# An antibody Fv against an arginine-rich surface from Photorhabdus

The binder covers a short, arginine-rich helix, its flanking loops and the start of a neighboring helix on a protein from Photorhabdus luminescens subsp. laumondii TTO1. Every structure and outcome here is a computational prediction, not an assay result.

Target sequence: MHISLPHWICEEDMQLFATRLKEAREARKMTQARLAELLNVDRRVYNRWERGASVPQLDAVVRIAQVLQSSLDSLVGLEPMTPPQIHNPRLQALVMQMDSLSDEDQQALIVLMDSLLKRSKMTQLLTS

Starting binder: VH: EVKLHQSGAELVNPGASVKISCKAPGYTPTYYTIEWVKQRPGHGLEWIGEIVPANGETNYNEKFKDKATFTADTSSNTAYMQLSSLTSDDSAVYYCAKSYNGYWGQGTTVTVSS VL: DIELTQSPSSMYASLGERVTITCKASQDVEGFLNWFQQKPGKSPKTLIYHADKLKDGVPSRFSGSGSGQDYSLIISSLEFEDMGIYYCLQLYDNTGTFGGGTKLELK

The two are predicted to dock like this:
């Protein structure tokens, strides 16, 4: 037995999921037919999800996130879709620790980082 | 080979109701659709509507919305169509079909005595 | 409501002949159109789903084509066992409509 959507869920929430689903699929350059196949979902049912005419249950939403390698939060509209923040794992680890520094040391890092980014941008402009 | 199995023939009185079953081989967690189809003797096929058993979503042909009611039991992988307030116009063979991969049931003959 | 106009309503054809059956929808159905064969006293049998996909086990002489409003079922070389009635079905969005059928008989 399936549980209907709660009465407080509105069409705007369903349309946001549909929009995010379409965006995530198109970012992978994948057709609806191919994604429906990977999800083992009827193409017609999948099409209704992308049009906002219905929504999948949680199990299908999880499977969608896995196949598209998207976060659940981005698909349901709780977070914007953003790229990975930092590719360098050593830099990532250091950034995670910065908030524990004194205010003076954090300010020094801000100045240094800003200067390095300005230099990098100037270099790119000069080399075309 | 995967096929749908429907319940047996029904002979019923006018005004009664009948419930036809359609058992599909089930694989968790597949979103498939069961289509229900009517065929009167000497006539073509009519689409009654559909159910998505995984989430209970139903869509009805407007002609049949006051006649047919779809339900499903996912634990037994069985879909049901109940036909109410039967008249002689409801005497027909009723089919179920799985739209995703195109398998059909064998049909259920409903005969409304007059 | 989406109407399907299936043509012809009946036809005769010879063994080995190429047969084309058409189905025209009153609006764009985005390829959500299936083709079926029904023989007397039997359940329908799916030939083509989603406009052009051949169901497993169906002979390769059957094919489907079309998009938008216009769809065709093609039998490249008619065989004796292909006698019967052919139907199209649109399943766009939350709707469904069968075509009127095409009775195919051998000359």

Binder residues are marked HC (heavy chain) or LC (light chain), and unmarked residues are the target's. Numbering runs sequentially along each chain. Each design is built from, and compared with, the best so far, called the working design.

## Around target Asn40 and Arg44

Q: HC Thr30 packs on Asn40, and LC Phe32 on Arg43, Arg44 and Asn47. Does editing HC Thr30 to Ser and LC Phe32 to Leu damage the interface?

A: No, predicted binding holds. The model cannot place this design confidently, however, so its contacts are unknown. Neither edit is kept.

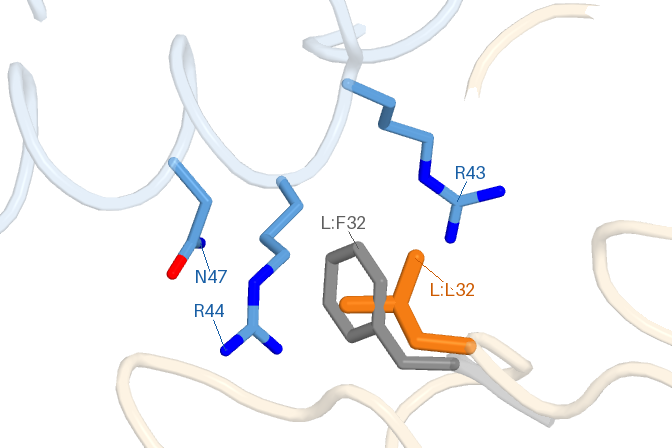
LC Phe32 to Leu near Arg43, Arg44 and Asn47, with the old side chain gray, the new one orange and target residues blue. These views use one predicted model apiece and draw its polar contacts as dashes; only those that persist from model to model count as bonds in the text.

Q: HC Pro29 has no steady target contact. True or false: editing HC Pro29 to Glu weakens predicted binding.

A: False; it is predicted to bind better and becomes the working design. HC Glu29 takes over packing on Asn40 from HC Thr30. A longer, polar side chain may suit this loop, or losing proline may free the backbone.

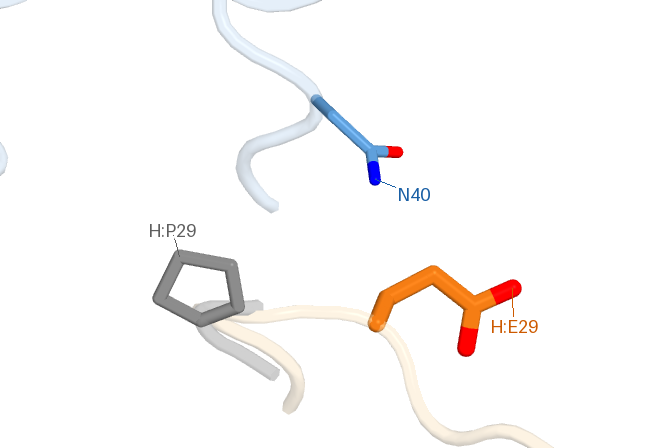
HC Pro29 to Glu near Asn40, with the old binder laid onto the new pose.

Q: HC Asn55 grazes Val55 and Gln57, while LC Leu91 packs on Arg44 and hydrogen-bonds to it through the backbone. Should I prioritize HC Asn55 to Tyr with LC Leu91 to Trp?

A: No, predicted binding falls sharply. No reliable pose emerges. Either large ring might crowd the interface, but their effects cannot be separated.

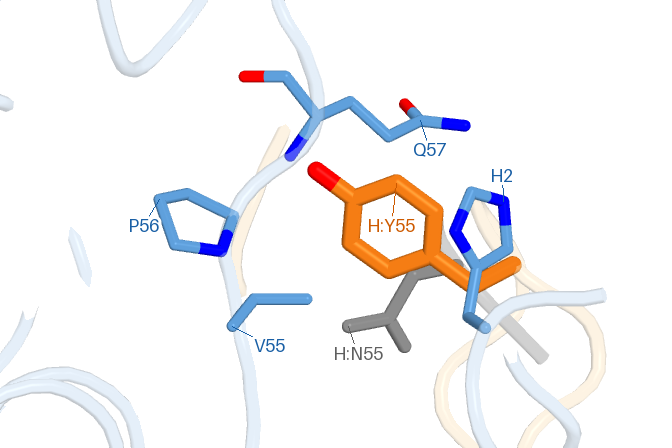
HC Asn55 to Tyr near Val55, Pro56 and Gln57, with the variant laid onto the earlier pose.

Q: HC Tyr31 packs on Val41, Val45, Trp49 and Ala60, and hydrogen-bonds to the backbones of Asp42 and Gln57. Assume an edit of HC Tyr31 to Leu. Is binding predicted to drop?

A: Yes, it is. Leucine keeps Val41, Trp49 and the Asp42 bond but loses Val45, Ala60 and Gln57. This hydrophobic pocket probably needs tyrosine's reach, with a hydroxyl for its polar rim.

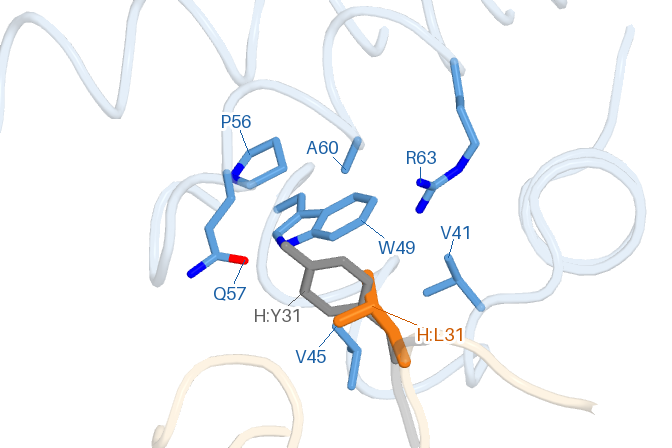
HC Tyr31 to Leu among Val41, Val45, Trp49, Gln57 and Ala60.

Q: HC Glu29 rests on Asn40, and LC Glu30 brushes Arg43 and Asn47. Does editing HC Glu29 to His and LC Glu30 to Thr harm the interface?

A: Yes, predicted binding suffers, and the pose is uncertain. Both edits remove negative charge, which may reduce attraction to this basic surface.

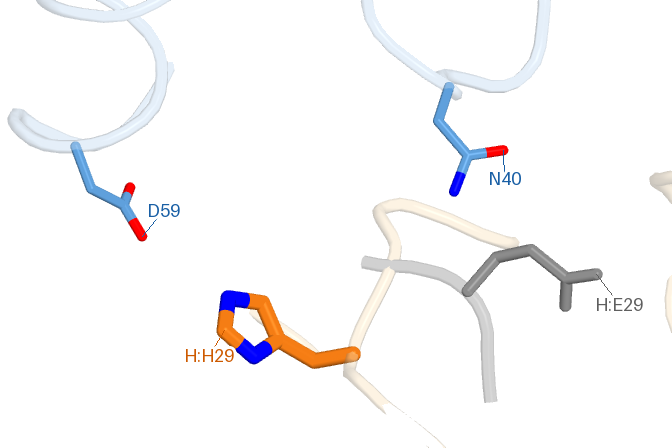
HC Glu29 to His near Asn40 and Asp59, with the variant laid onto the earlier pose.

## Around target Arg43 and Gln57

Q: LC Phe32 lies against Arg43, Arg44 and Asn47. True or false: with LC Phe32 to Asp, the binder is predicted to bind less well.

A: True, predicted binding weakens. Aspartate only grazes Arg44 and forms no salt bridge. Packing against these arginines apparently matters more here than matching their charge.

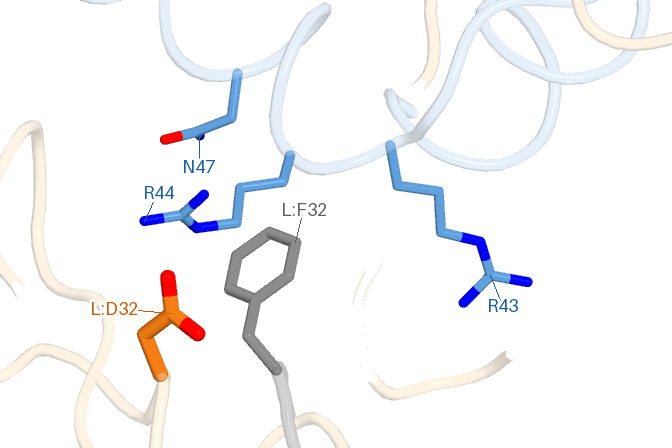
LC Phe32 to Asp beside Arg43, Arg44 and Asn47.

Q: The backbone of HC Ala54 hydrogen-bonds to Gln57. Is HC Ala54 to Val worth prioritizing?

A: Not particularly; predicted binding is about unchanged. Valine only brushes Gln57, suggesting that the lost bond contributes little. Alanine stays.

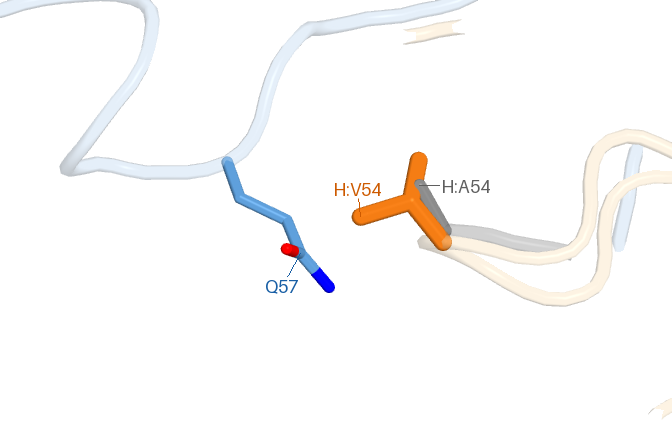
HC Ala54 to Val beside Gln57.

Q: HC Tyr100 packs on Asp42, and LC Phe32 on Arg43, Arg44 and Asn47. Suppose we edit HC Tyr100 to Glu and LC Phe32 to Tyr. Does predicted binding drop?

A: No, it is predicted to rise, and both edits enter the working design. HC Glu100 forms a salt bridge with Arg43, though it sits near the like-charged Asp42. LC Tyr32 still packs on Arg43 and Arg44. Hydrogen bonds appear from HC Thr28 to Asn40 and LC His50 to Arg43, while HC Ser99 loses its bond to Asp42. A firmer hold on Arg43 may help, but neither edit can be credited alone.

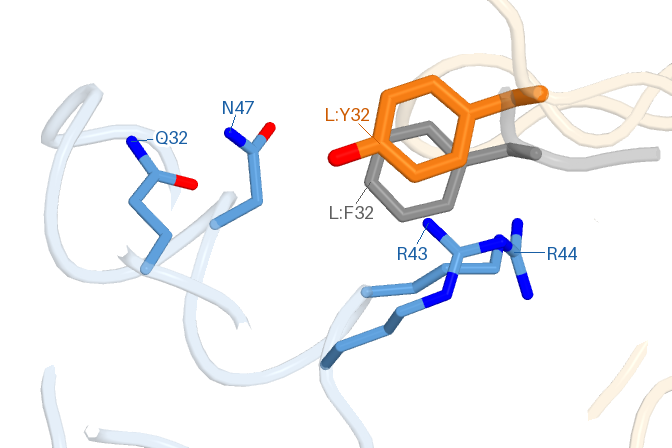
LC Phe32 to Tyr near Gln32, Arg43, Arg44 and Asn47.

Q: HC Glu29 packs on Asn40, while LC Tyr92 has no consistent contact. Would HC Glu29 to Asp with LC Tyr92 to Thr damage the interface?

A: No, binding is expected to hold. The shorter acid still reaches Asn40, and threonine skims Arg44. HC Ser99 regains Asp42 as LC Asp93 loses its backbone bond to Arg44, so small shifts may cancel. The working design stands.

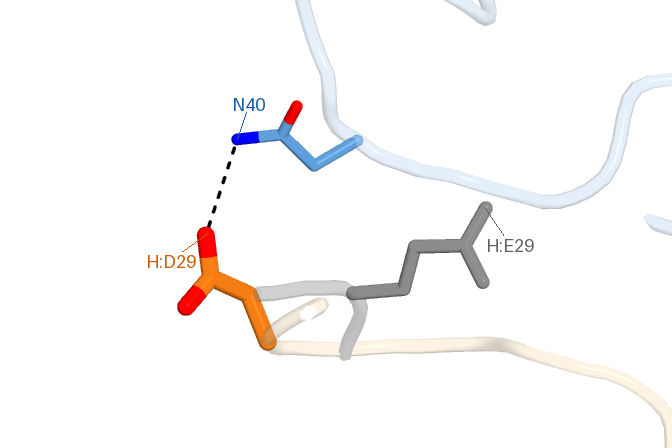
HC Glu29 to Asp near Asn40, with the old binder laid onto the new pose.

## Target Arg48, Arg51 and the surrounding loops

Q: HC Glu100 pairs with Arg43 near Asp42. LC Asp93 packs on and salt-bridges Arg51, and its backbone bonds to Arg44 and Arg48. True or false: HC Glu100 to Ile with LC Asp93 to Pro lowers predicted binding.

A: False; it is predicted to bind about as well. Both salt bridges vanish, but isoleucine packs on Asp42, HC Ser99 bonds to Asp42, and proline preserves the backbone bonds. These gains, and relief from charge repulsion, may offset the losses. Neither edit is kept.

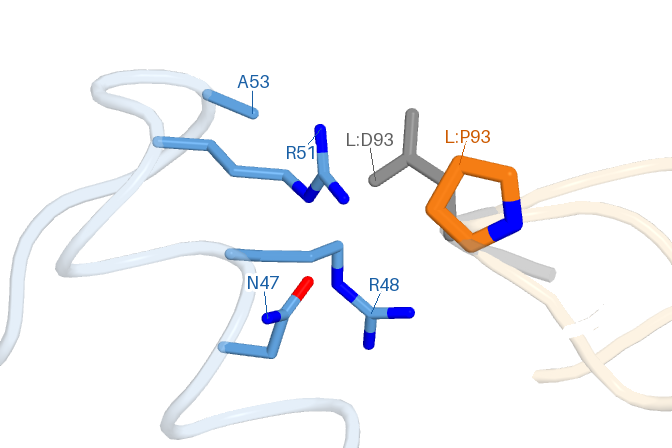
LC Asp93 to Pro near Asn47, Arg48, Arg51 and Ala53.

Q: HC Asn55 lightly touches Ile3 and Gln57, and LC Gly31 makes no lasting contact. Should I prioritize HC Asn55 to Ser with LC Gly31 to Leu?

A: Yes, predicted binding rises, making this the working design. Serine only brushes Gln57 and leucine has no steady contact, so any effect is probably indirect. LC Tyr32 now hydrogen-bonds to Asn47 and HC Thr30 to the Asn40 backbone, while HC Tyr31 trades packing on Val45 for Asp59.

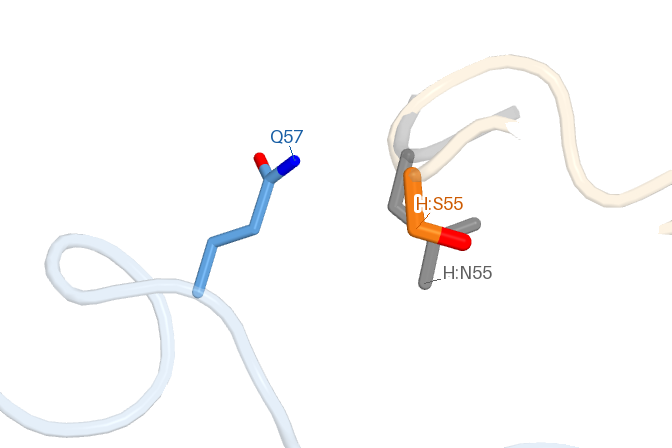
HC Asn55 to Ser beside Gln57.

Q: HC Ala54 skims Gln57, and HC Asn59 skims Arg48. With HC Ala54 to His and HC Asn59 to Thr, is binding predicted to drop?

A: Yes, it drops in the model. Histidine gains a hydrogen bond to Asp59, but threonine leaves Arg48, and HC Tyr31 replaces HC Verticals52 on Val45. The contacts do not clearly explain the decline.

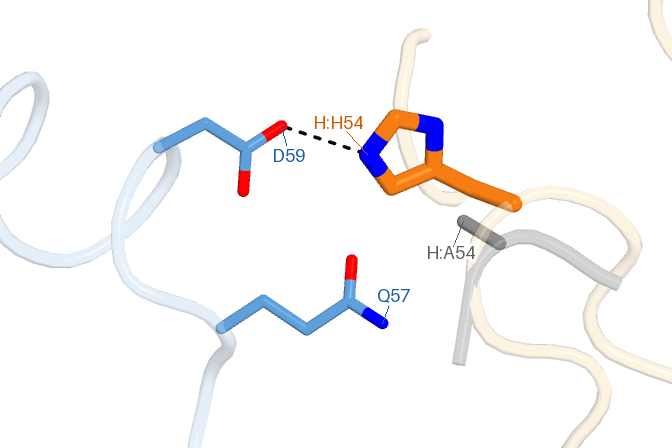
HC Ala54 to His near Gln57 and Asp59.

Q: LC Asp93 packs on and salt-bridges Arg51, with backbone bonds to Arg44 and Arg48. Does LC Asp93 to Val alone damage the interface?

A: No, it likely benefits predicted binding and joins the working design. Valine keeps the backbone bonds and packs on both Arg48 and Arg51, though HC Thr30 loses a bond to Asn40. Covering the arginines' hydrocarbon stems seems worth more here than the salt bridge.

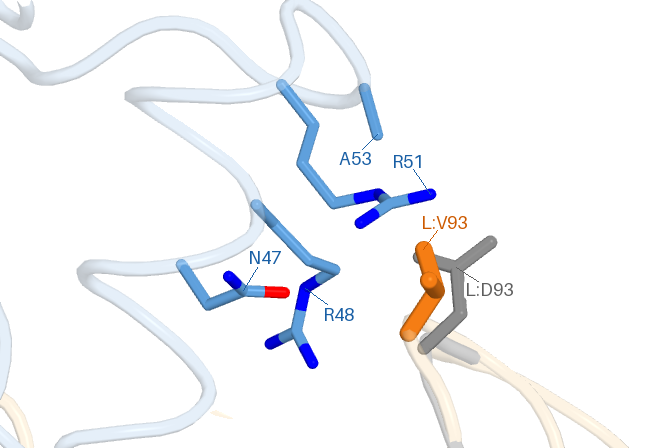
LC Asp93 to Val near Asn47, Arg48, Arg51 and Ala53.

Q: HC Thr30 shares a backbone hydrogen bond with Asn40. True or false: HC Thr30 to Ser alone weakens predicted binding.

A: False; predicted binding stays about level. Serine keeps that bond and adds others to the Asn40 backbone and Arg63, while HC Ser99 bonds to Asp42. Such bonds may gain little over bonds to water. Threonine stays.

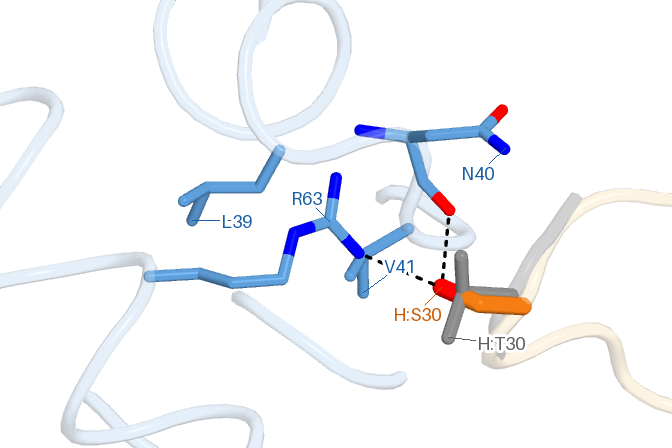
HC Thr30 to Ser near Leu39, Asn40, Val41 and Arg63.

Q: HC Glu50 salt-bridges Arg44 and Arg48, and HC Ser55 packs on Gln57. Do HC Glu50 to Phe and HC Ser55 to Lys deserve priority?

A: No, predicted binding falls steeply. Phenylalanine merely packs on Arg44, while lysine touches Gln57 and bonds to the Val55 backbone. HC Thr30 and HC Thr33 lose their bonds to Asn40 and Asp42. Leaving the arginines without this acid is a plausible cause, though lysine's added positive charge may contribute.

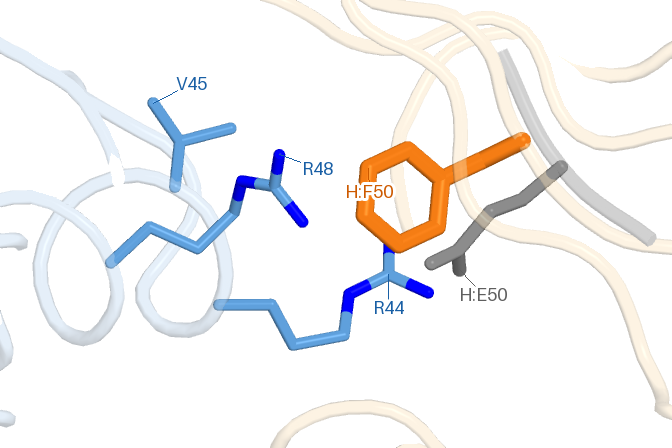
HC Glu50 to Phe near Arg44, Val45 and Arg48.

Q: LC Val93 packs on Arg48 and Arg51, with backbone bonds to Arg44 and Arg48, while LC Asn94 brushes Arg44 and Arg48. Assume LC Val93 to Ala and LC Asn94 to Thr. Is binding predicted to drop?

A: Yes, it is predicted to drop greatly. Both new residues only graze Arg44. LC Glu30 and LC Tyr92 lose their bonds to Arg51, and LC Tyr32 its bond to Asn47. The light chain appears to pull away, through either edit or both.

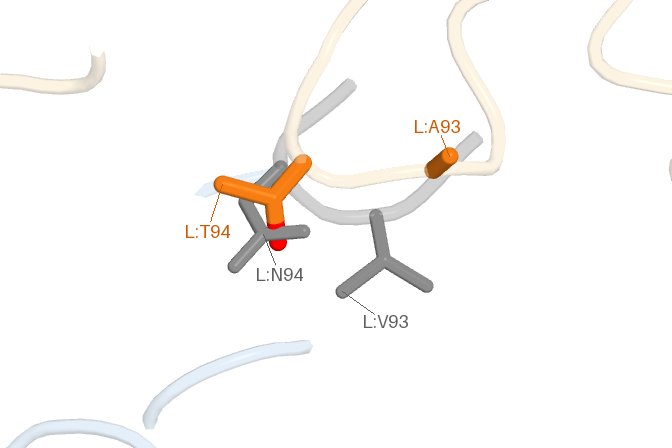
LC Val93 to Ala and LC Asn94 to Thr, with the old binder laid onto the new pose and no target residue close enough to draw.

## The whole interface

The best design carries HC Pro29 to Glu, HC Asn55 to Ser, HC Tyr100 to Glu, LC Gly31 to Leu, LC Phe32 to Tyr and LC Asp93 to Val. It is predicted to bind far better than the start, with a confidently modelled interface.

Final binder: VH: EVKLHQSGAELVNPGASVKISCKAPGYTETYYTIEWVKQRPGHGLEWIGEIVPASGETNYNEKFKDKATFTADTSSNTAYMQLSSLTSDDSAVYYCAKSENGYWGQGTTVTVSS VL: DIELTQSPSSMYASLGERVTITCKASQDVELYLNWFQQKPGKSPKTLIYHADKLKDGVPSRFSGSGSGQDYSLIISSLEFEDMGIYYCLQLYVNTGTFGGGTKLELK

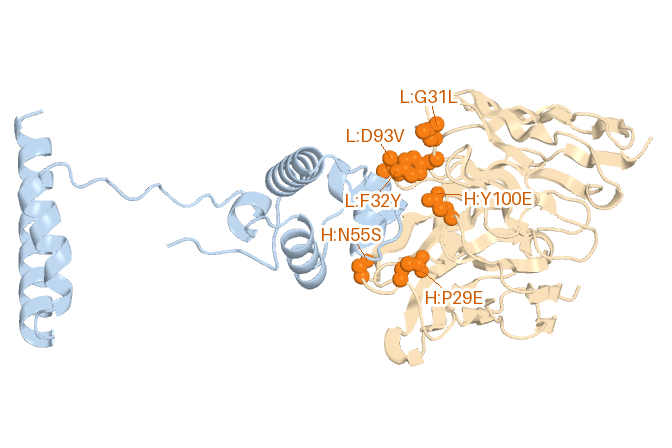
The final complex, with the target pale blue, the binder pale orange and side chains that differ from the start as orange spheres.

The predictions favor meeting the target's arginines with both charge and packing. HC Glu50 pairs with Arg44 and Arg48, HC Glu57 with Arg48, LC Glu30 with Arg51, and HC Glu100, which seems replaceable, with Arg43. LC Tyr32 and LC Val93 supply uncharged bulk against the arginines, while the backbones of LC Leu91 and LC Val93 hold Arg44. The Val41 and Trp49 pocket favors tyrosine at HC 31, and the Asn40 loop suits an acid at HC 29.

The predictions discourage leucine at HC 31 and aspartate at LC 32. On the weaker evidence of paired edits, they also disfavor removing HC Glu50, placing large residues at HC 55 or LC 91, and changing LC 93 and LC 94 to alanine and threonine.